The target is the DNA-binding protein YbaB from Gordonia.

Target sequence: MSVMDEIARNAERQLEMLEDVQTRLGALTVRETGDDGRVIVHVDVSGALTGLELLPGACKGNPIALAEAIVRTAVRAATQVFTERAEIMAAFVEDFAELTGESMEPNGPTVRPTYREHFSSKGES

Starting minibinder sequence: DDDDEERIVFDLSDPAFKNYSPETKAKLIVLFIEKLQEEGIKAVNLSPEEVAEIFKELKEELEKE

This is the structural model for those sequences.
């Protein structure tokens, strides 16, 4: 095993961690209810309101009150997703820092970083 | 009880809503509900195309105000 091979493998691990965290974040959604269960919202990882369901009884009252319930429910959902996103990102930062610290082991020499992998061809499926 | 009210489901991930904050999307839903109630329209009687036209009008109203 050459030192260049170890550097390339470490870069691949870093890319895998980035792809993994992106996949986990992309799968993160929140479903929240309001108005005694008559309002259901769906929020994605960006905090975007992607879906809304109004159950029977939701529209029988004052539309201003319904609007306030929708906004309040959407804000709660966004807060929840941002909290979960922050937890995922914090864990990633710890894992990424630990990966970069492994090169300090006496088993391997320290080598200057090279350019990004993009000049090396990779197969795509 | 005799009138089973419909469940209304909105897809707010549509490109037409792409640039709106959740608060602005909620505002558009408010205007939609208000319009239905003012005109006596039940959402179950609307086709997806009719819903899209209503939201098109509401987006114009939102920008004028």
């Amino acid at each position: 095993m050459s030192v260049m091979d170890e550097i390339a493998r470490n870069a691949e691990r870093q890319l895998e961690m980035l792809e993994d965290v992106q996949t986990r974040l992309g799968a993160l959604t929140v479903r929240e209810t309001g108005d005694d269960g008559r309002v259901i919202v769906h929020v994605d990882v960006s905090g975007a309101l992607t879906g809304l369901e109004l159950l029977p009884g939701a529209c029988k009252g004052n539309p201003i009150a319904l609007a306030e319930a929708i906004v309040r429910t959407a804000v709660r959902a966004a807060t929840q997703v941002f909290t979960e996103r922050a937890e995922i990102m914090a864990a990633f930062v710890e894992d990424f820092a630990e990966l970069t610290g492994e090169s300090m082991e006496p088993n391997g020499p320290t080598v200057r970083p090279t350019y990004r992998e993009h000049f090396s061809s990779k197969g795509e499926s | 009880d005799d009138d089973d009210e419909e469940r209304i489901v909105f897809d707010l991930s549509d490109p037409a809503f792409k640039n709106y904050s959740p608060e602005t999307k909620a505002k558009l839903i408010v205007l939609f509900i208000e319009k239905l109630q003012e005109e006596g329209i039940k959402a179950v009687n609307l086709s997806p195309e009719e819903v899209a036209e209503i939201f098109k009008e509401l987006k114009e109203e939102l920008e004028k105000e």

All structures and binding changes described here are computational predictions rather than measurements.

## Candidate 1: I8D/A26L

The starting design is the first reference. Its strand residue I8 shares a backbone hydrogen bond with target L54, and its helix residue A26 rests on target I70. The I8D/A26L variant is predicted to be a worse binder than the reference. The binder shifts position: D8 has no lasting contact, and L26 meets target A67 and E68. Charge near a nonpolar surface, extra bulk in the helix or both may be responsible.

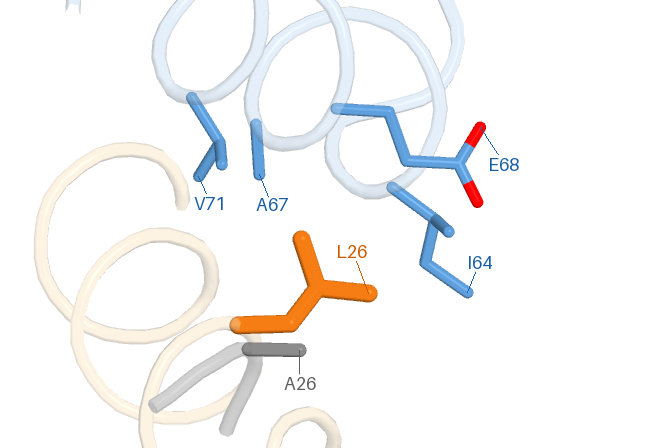
A26L near target I64, A67, E68 and V71, with the old binder overlaid on the new pose, the old side chain gray, the new one orange and target residues blue. Each close-up shows one of several predicted models, with close polar atoms joined by dashes; a bond that most other predictions lack is treated as absent in the text.

## Candidate 2: F10N

Binder F10, in the strand, pairs its backbone with target L52 and lays its ring against target L52 and L54. With F10N, predicted binding deteriorates sharply. No reliable complex emerges, probably because a small polar amide cannot cover the two leucines.

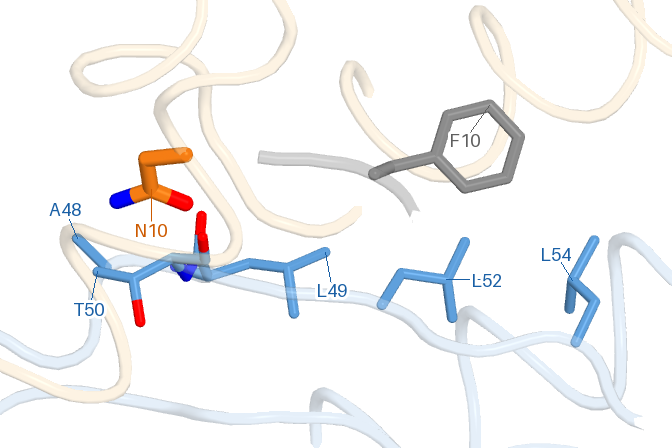
F10N overlaid on the earlier pose, beside target L49, T50, L52 and L54.

## Candidate 3: Q37M

Q37, in the binder helix, hydrogen-bonds to the backbone of target C59. Compared with the reference, Q37M is predicted to reduce affinity greatly. The binder's placement becomes uncertain. Methionine has similar reach but cannot donate a side-chain hydrogen bond, which may explain the loss.

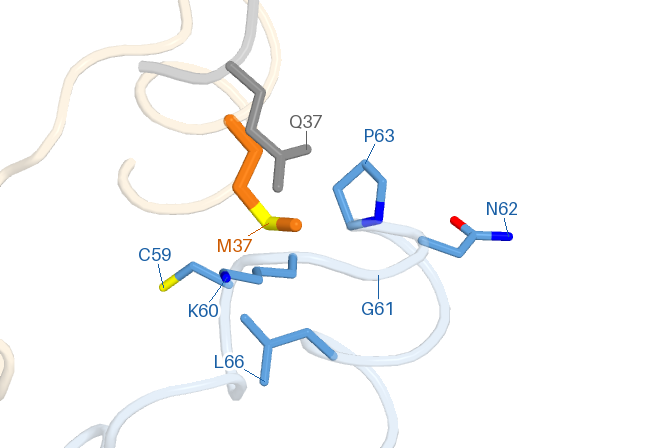
Q37M near target C59, K60, G61 and P63.

## Candidate 4: L12I

Binder loop residue L12 touches target L49 and T50 and forms a backbone hydrogen bond with T50. As a variant of the reference, L12I is a much weaker binder in the model. It has no well-defined docking position. Both side chains are hydrophobic, so shape is the likely issue: isoleucine branches nearer the backbone and may distort the loop.

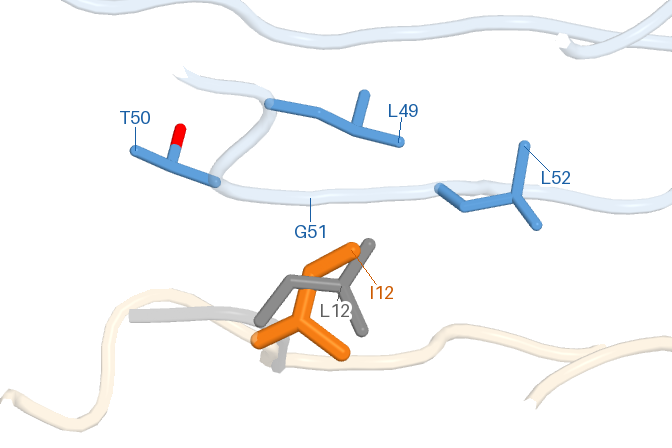
L12I beside target L49, T50, G51 and L52.

## Candidate 5: E6N/I8T

Binder E6, in a loop, only grazes target L54 and P56, while I8 pairs with the L54 backbone. The E6N/I8T variant is expected to bind far less avidly than the reference. The model cannot settle on a complex. Threonine offers less nonpolar surface near target L54, but its effect cannot be separated from that of E6N.

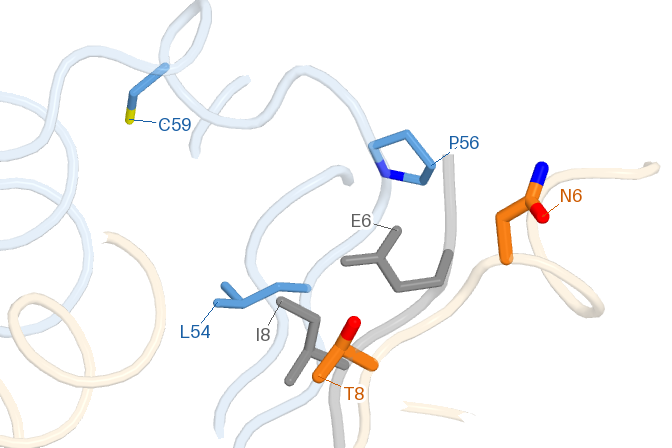
E6N/I8T near target L54, P56 and C59.

## Candidate 6: Q37L

Q37L replaces the binder glutamine that bonds to the backbone of target C59. The variant is predicted to be a worse binder than the reference. Again no dependable pose is found. Leucine, like methionine, lacks a side-chain donor, suggesting that this position needs a polar tip.

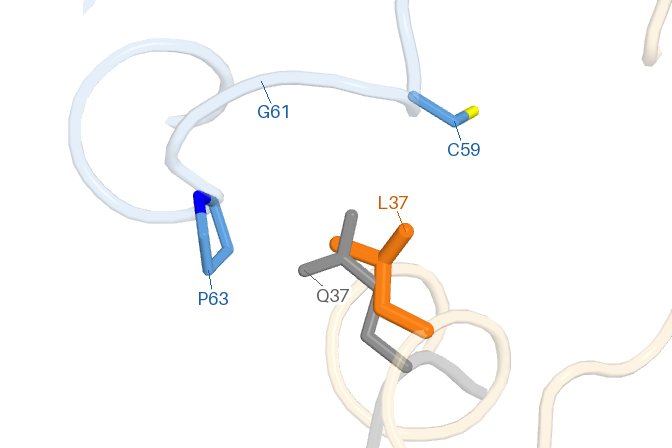
Q37L near target C59, G61 and P63.

## Candidate 7: I8W/A26P

Binder I8 pairs with target L54, and A26 lies against target I70. With I8W/A26P, modelled binding deteriorates. W8 keeps the backbone bond and adds packing on L54, P26 touches target I70 and V71, and binder L12 reaches target G51. However, binder F10 loses L54, and Q37 loses its bond to target C59. The bulky indole may displace its neighbors, or proline may strain the helix.

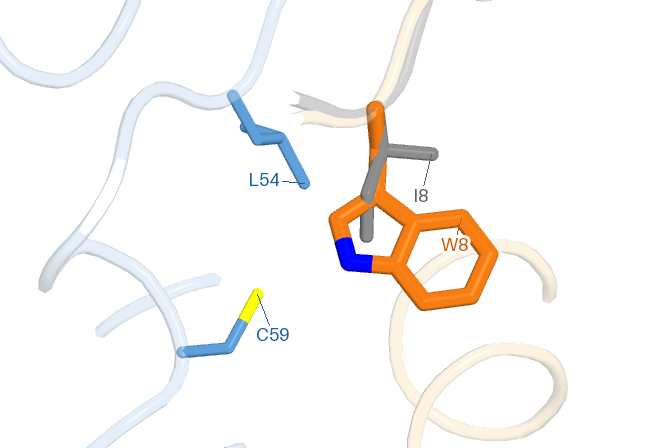
I8W beside target L54 and C59.

## Candidate 8: I8L/Q37K

Binder I8 and Q37 hydrogen-bond to the backbones of target L54 and C59, respectively. I8L/Q37K is predicted to enhance affinity and becomes the reference. Both bonds survive, and L8 also nestles against L54, although binder E5 loses its bond to target G57 and binder I33 loses contact with L54. Leucine may fit the surface better while lysine preserves a long hydrogen-bond donor, but this pair alone cannot apportion the credit.

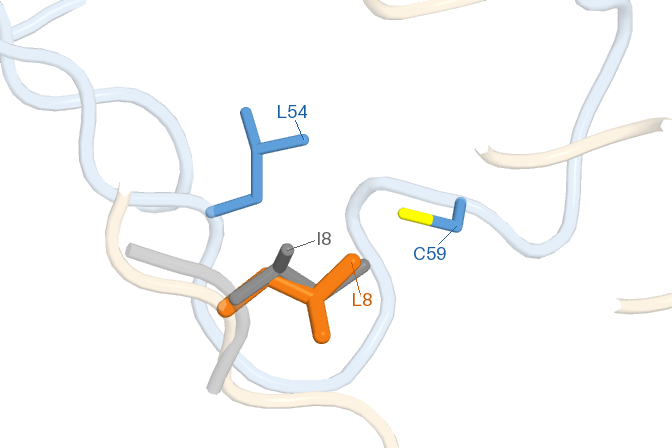
I8L beside target L54 and C59.

## Candidate 9: A26D

In the new reference, binder A26 sits against target helix residues A67 and I70. A26D is predicted to be a much weaker binder. The pose changes, and D26 has no persistent partner. Burying a carboxylate against this nonpolar patch would mean shedding water without compensation, a plausible reason for the shift.

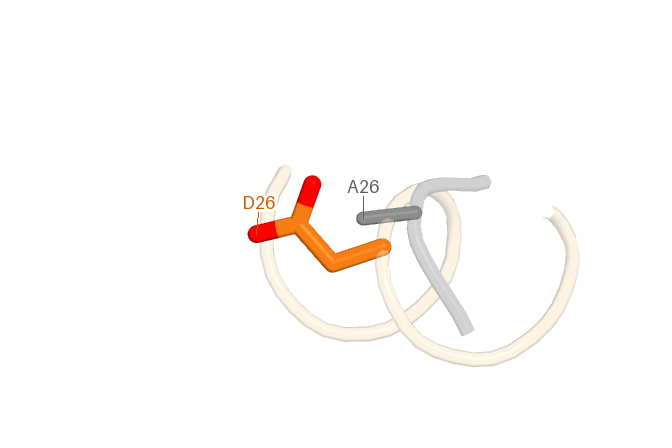
A26D with the old binder overlaid on the new pose and no target residue near enough to draw.

## Candidate 10: L8I/E65Q

Binder L8 both bonds to and leans on target L54, whereas E65, at the binder's C terminus, makes no regular contact. L8I/E65Q is predicted to bind less avidly than the reference. I8 keeps the backbone bond but loses the packing, and Q65 remains unengaged. Position 8 is the likelier cause, though it is not isolated here.

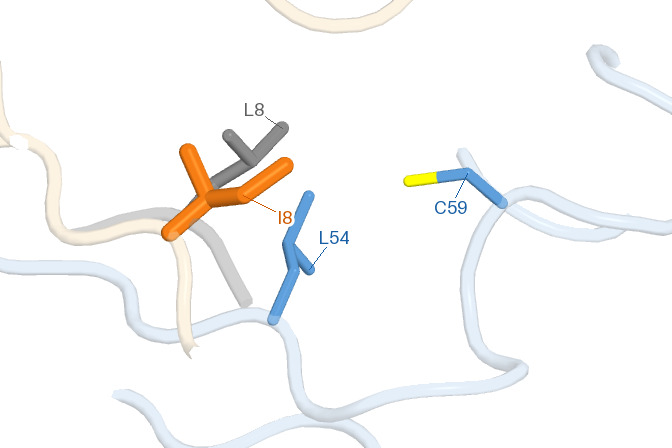
L8I beside target L54 and C59.

## Candidate 11: V9T

V9, in the binder strand, lies against target E53. The V9T variant is predicted to be a better binder and becomes the reference. T9 retains that contact, and binder P22 now touches target L49. Threonine keeps valine's strand-favoring branched shape, and its hydroxyl may better suit an acidic neighbor, although no new hydrogen bond appears.

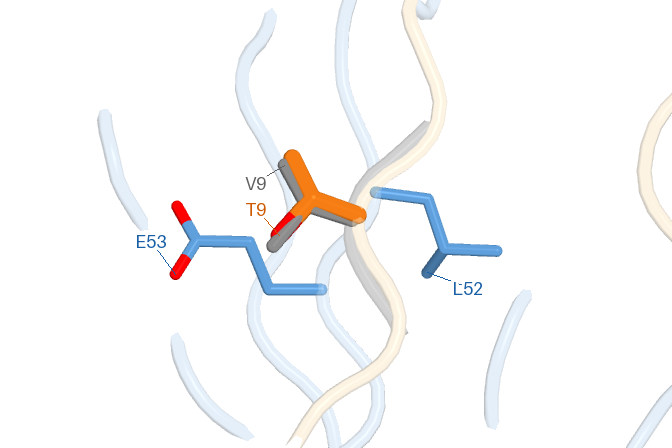
V9T beside target L52 and E53.

## Candidate 12: L8I

In this reference, the only steady contact of binder L8 is its backbone bond with target L54. With L8I alone, predicted binding deteriorates sharply. The bond remains, but binder P22 loses target L49. This comparison isolates a preference for leucine over isoleucine. Branching may affect how the strand seats, though the contacts do not explain so large a change.

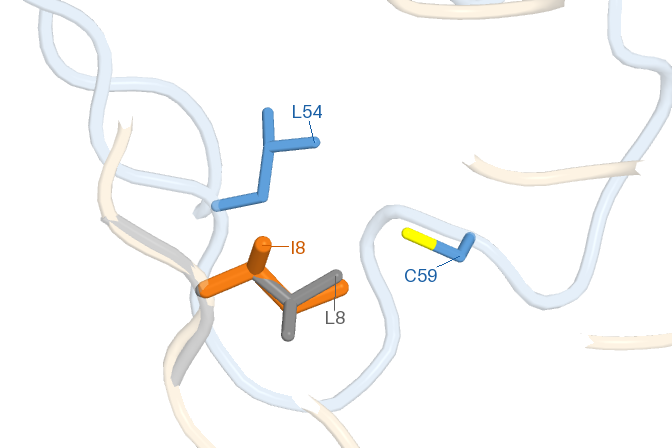
The single substitution L8I beside target L54 and C59.

## Candidate 13: T9H

Binder T9 rests against target E53. Compared with the reference, T9H is predicted to reduce affinity. H9 still touches E53, but the contact between binder P22 and target L49 disappears. Polarity alone seems insufficient here, and threonine's compact, branched shape probably matters too.

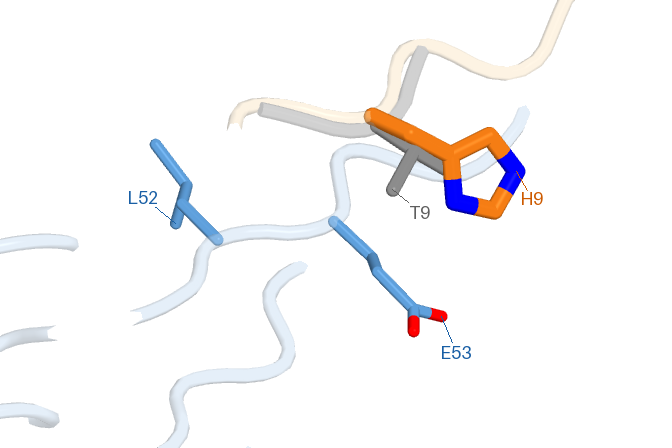
T9H beside target L52 and E53.

## Candidate 14: K25F

Binder helix residue K25 lies along target L49 and hydrogen-bonds to its backbone. K25F is a much weaker binder than the reference in the model. F25 makes no lasting contact, and new contacts from binder L12 and P22 to target G51 and A74, respectively, do not compensate. Lysine's flexible nonpolar stem and donor tip probably do two jobs that a rigid ring cannot.

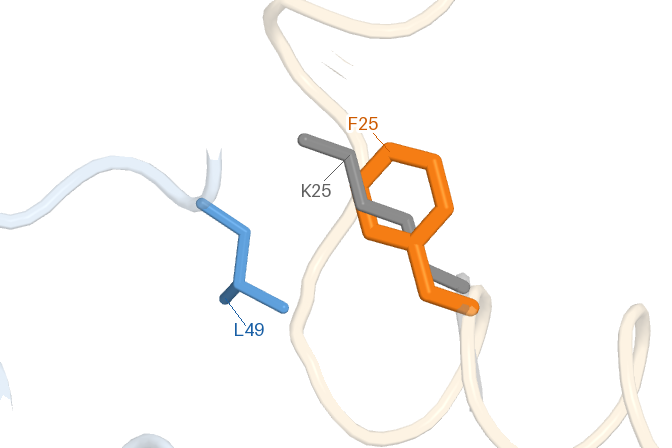
K25F near target L49.

## Candidate 15: F10I

Binder F10 covers target L52 and L54 and pairs with the L52 backbone. F10I is expected to bind far less avidly than the reference. I10 retains the backbone bond but neither packing contact. Binder L8 gains target L54 and binder I29 gains target I70, while binder P22 loses target L49. Taken with F10N, this suggests that the site needs the ring's size and shape as well as its hydrophobicity.

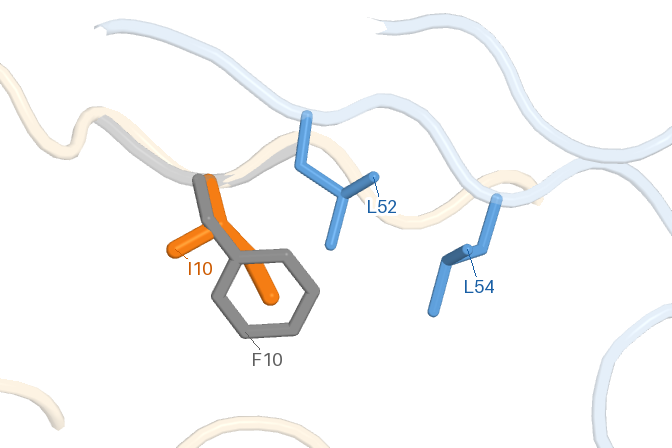
F10I beside target L52 and L54.

## Candidate 16: E34Q

E34, in the binder helix, touches target P63. The E34Q variant is predicted to be about as good a binder as the reference, and it is not carried forward. Q34 makes the same contact, which probably depends on the shared side-chain shape rather than on charge.

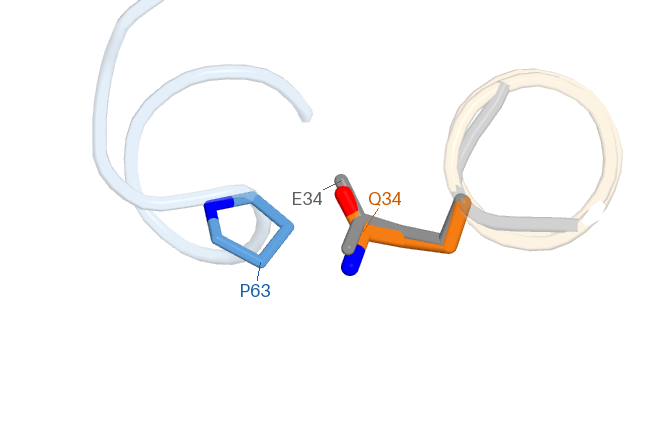
E34Q beside target P63.

## Candidate 17: D3V

D3, in the binder's acidic N-terminal loop, only brushes target K60. With D3V, predicted binding improves, and this candidate becomes the reference. V3 has no steady contact, but neighboring binder D4 gains a backbone hydrogen bond with target G57. The benefit appears indirect: removing one of several adjacent negative charges may help the loop settle.

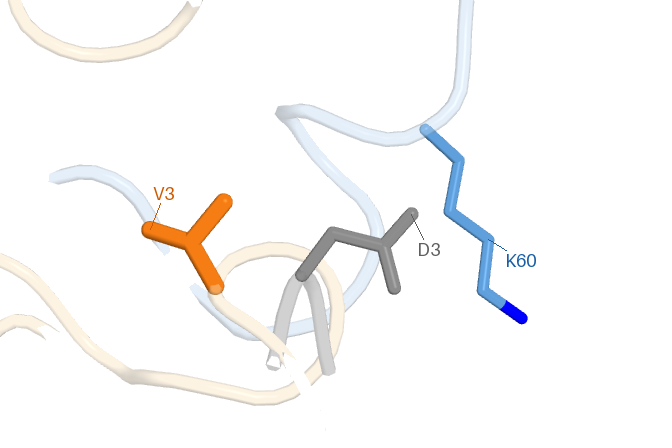
D3V near target K60.

## Candidate 18: R7H

Binder loop residue R7 now forms a salt bridge with target E53 and lies against target L55. R7H is predicted to preserve affinity, and the reference is retained. H7 keeps the L55 contact and hydrogen-bonds to E53, suggesting that a polar partner can serve here without a full positive charge.

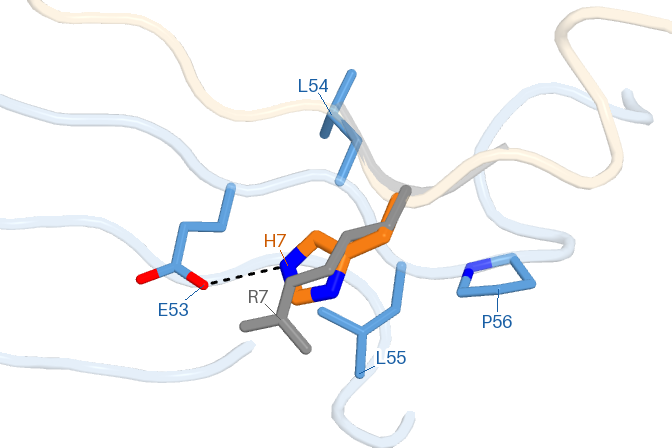
R7H beside target E53, L54, L55 and P56.

## The final design

The best design overall is candidate 17, which carries D3V/I8L/V9T/Q37K. It is predicted to bind far better than the starting design, with a confidently modelled interface.

Final sequence: DDVDEERLTFDLSDPAFKNYSPETKAKLIVLFIEKLKEEGIKAVNLSPEEVAEIFKELKEELEKE

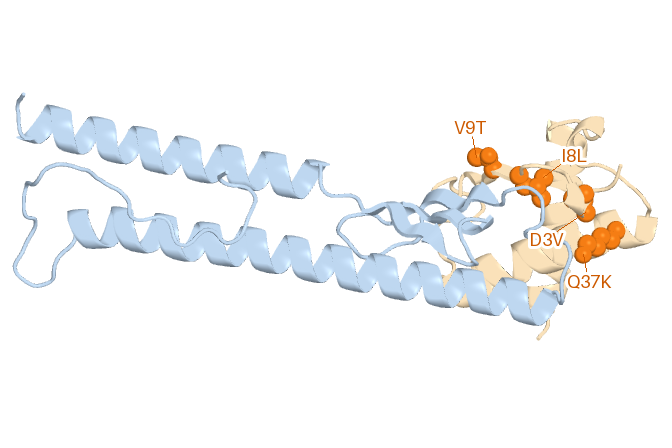
The final complex, with the target pale blue, the binder pale orange and side chains that differ from the start shown as orange spheres.

The predictions favor a binder that pairs its backbone with the target's strand, joining binder L8 to target L54, F10 to L52, and L12 and S13 to T50. Side-chain shape matters along this stretch. The preferred residues are leucine at 8 and 12, a large aromatic ring at 10 to cover target L52 and L54, and compact, polar threonine at 9 beside target E53. Isoleucine is disfavored at 8, 10 and 12 despite its hydrophobicity.

The binder helix supplies the second surface, with A26, I29, V30 and I33 meeting a nonpolar patch formed by target L52, C59, P63, L66, A67 and I70. Small, uncharged alanine remains the best-supported choice at 26, where aspartate should be avoided. On either side of this patch, the predictions favor long hydrogen-bond donors at binder positions 25 and 37, reaching the backbones of target L49 and C59. Lysine fills both roles in the final design, and the hydrophobic replacements tried are all predicted to weaken binding.

The edges appear more tolerant. Binder position 7 accepts arginine or histidine opposite target E53, and position 34 accepts glutamate or glutamine against target P63. At position 3, the model prefers valine to aspartate, perhaps because it lets binder D4 bond to target G57.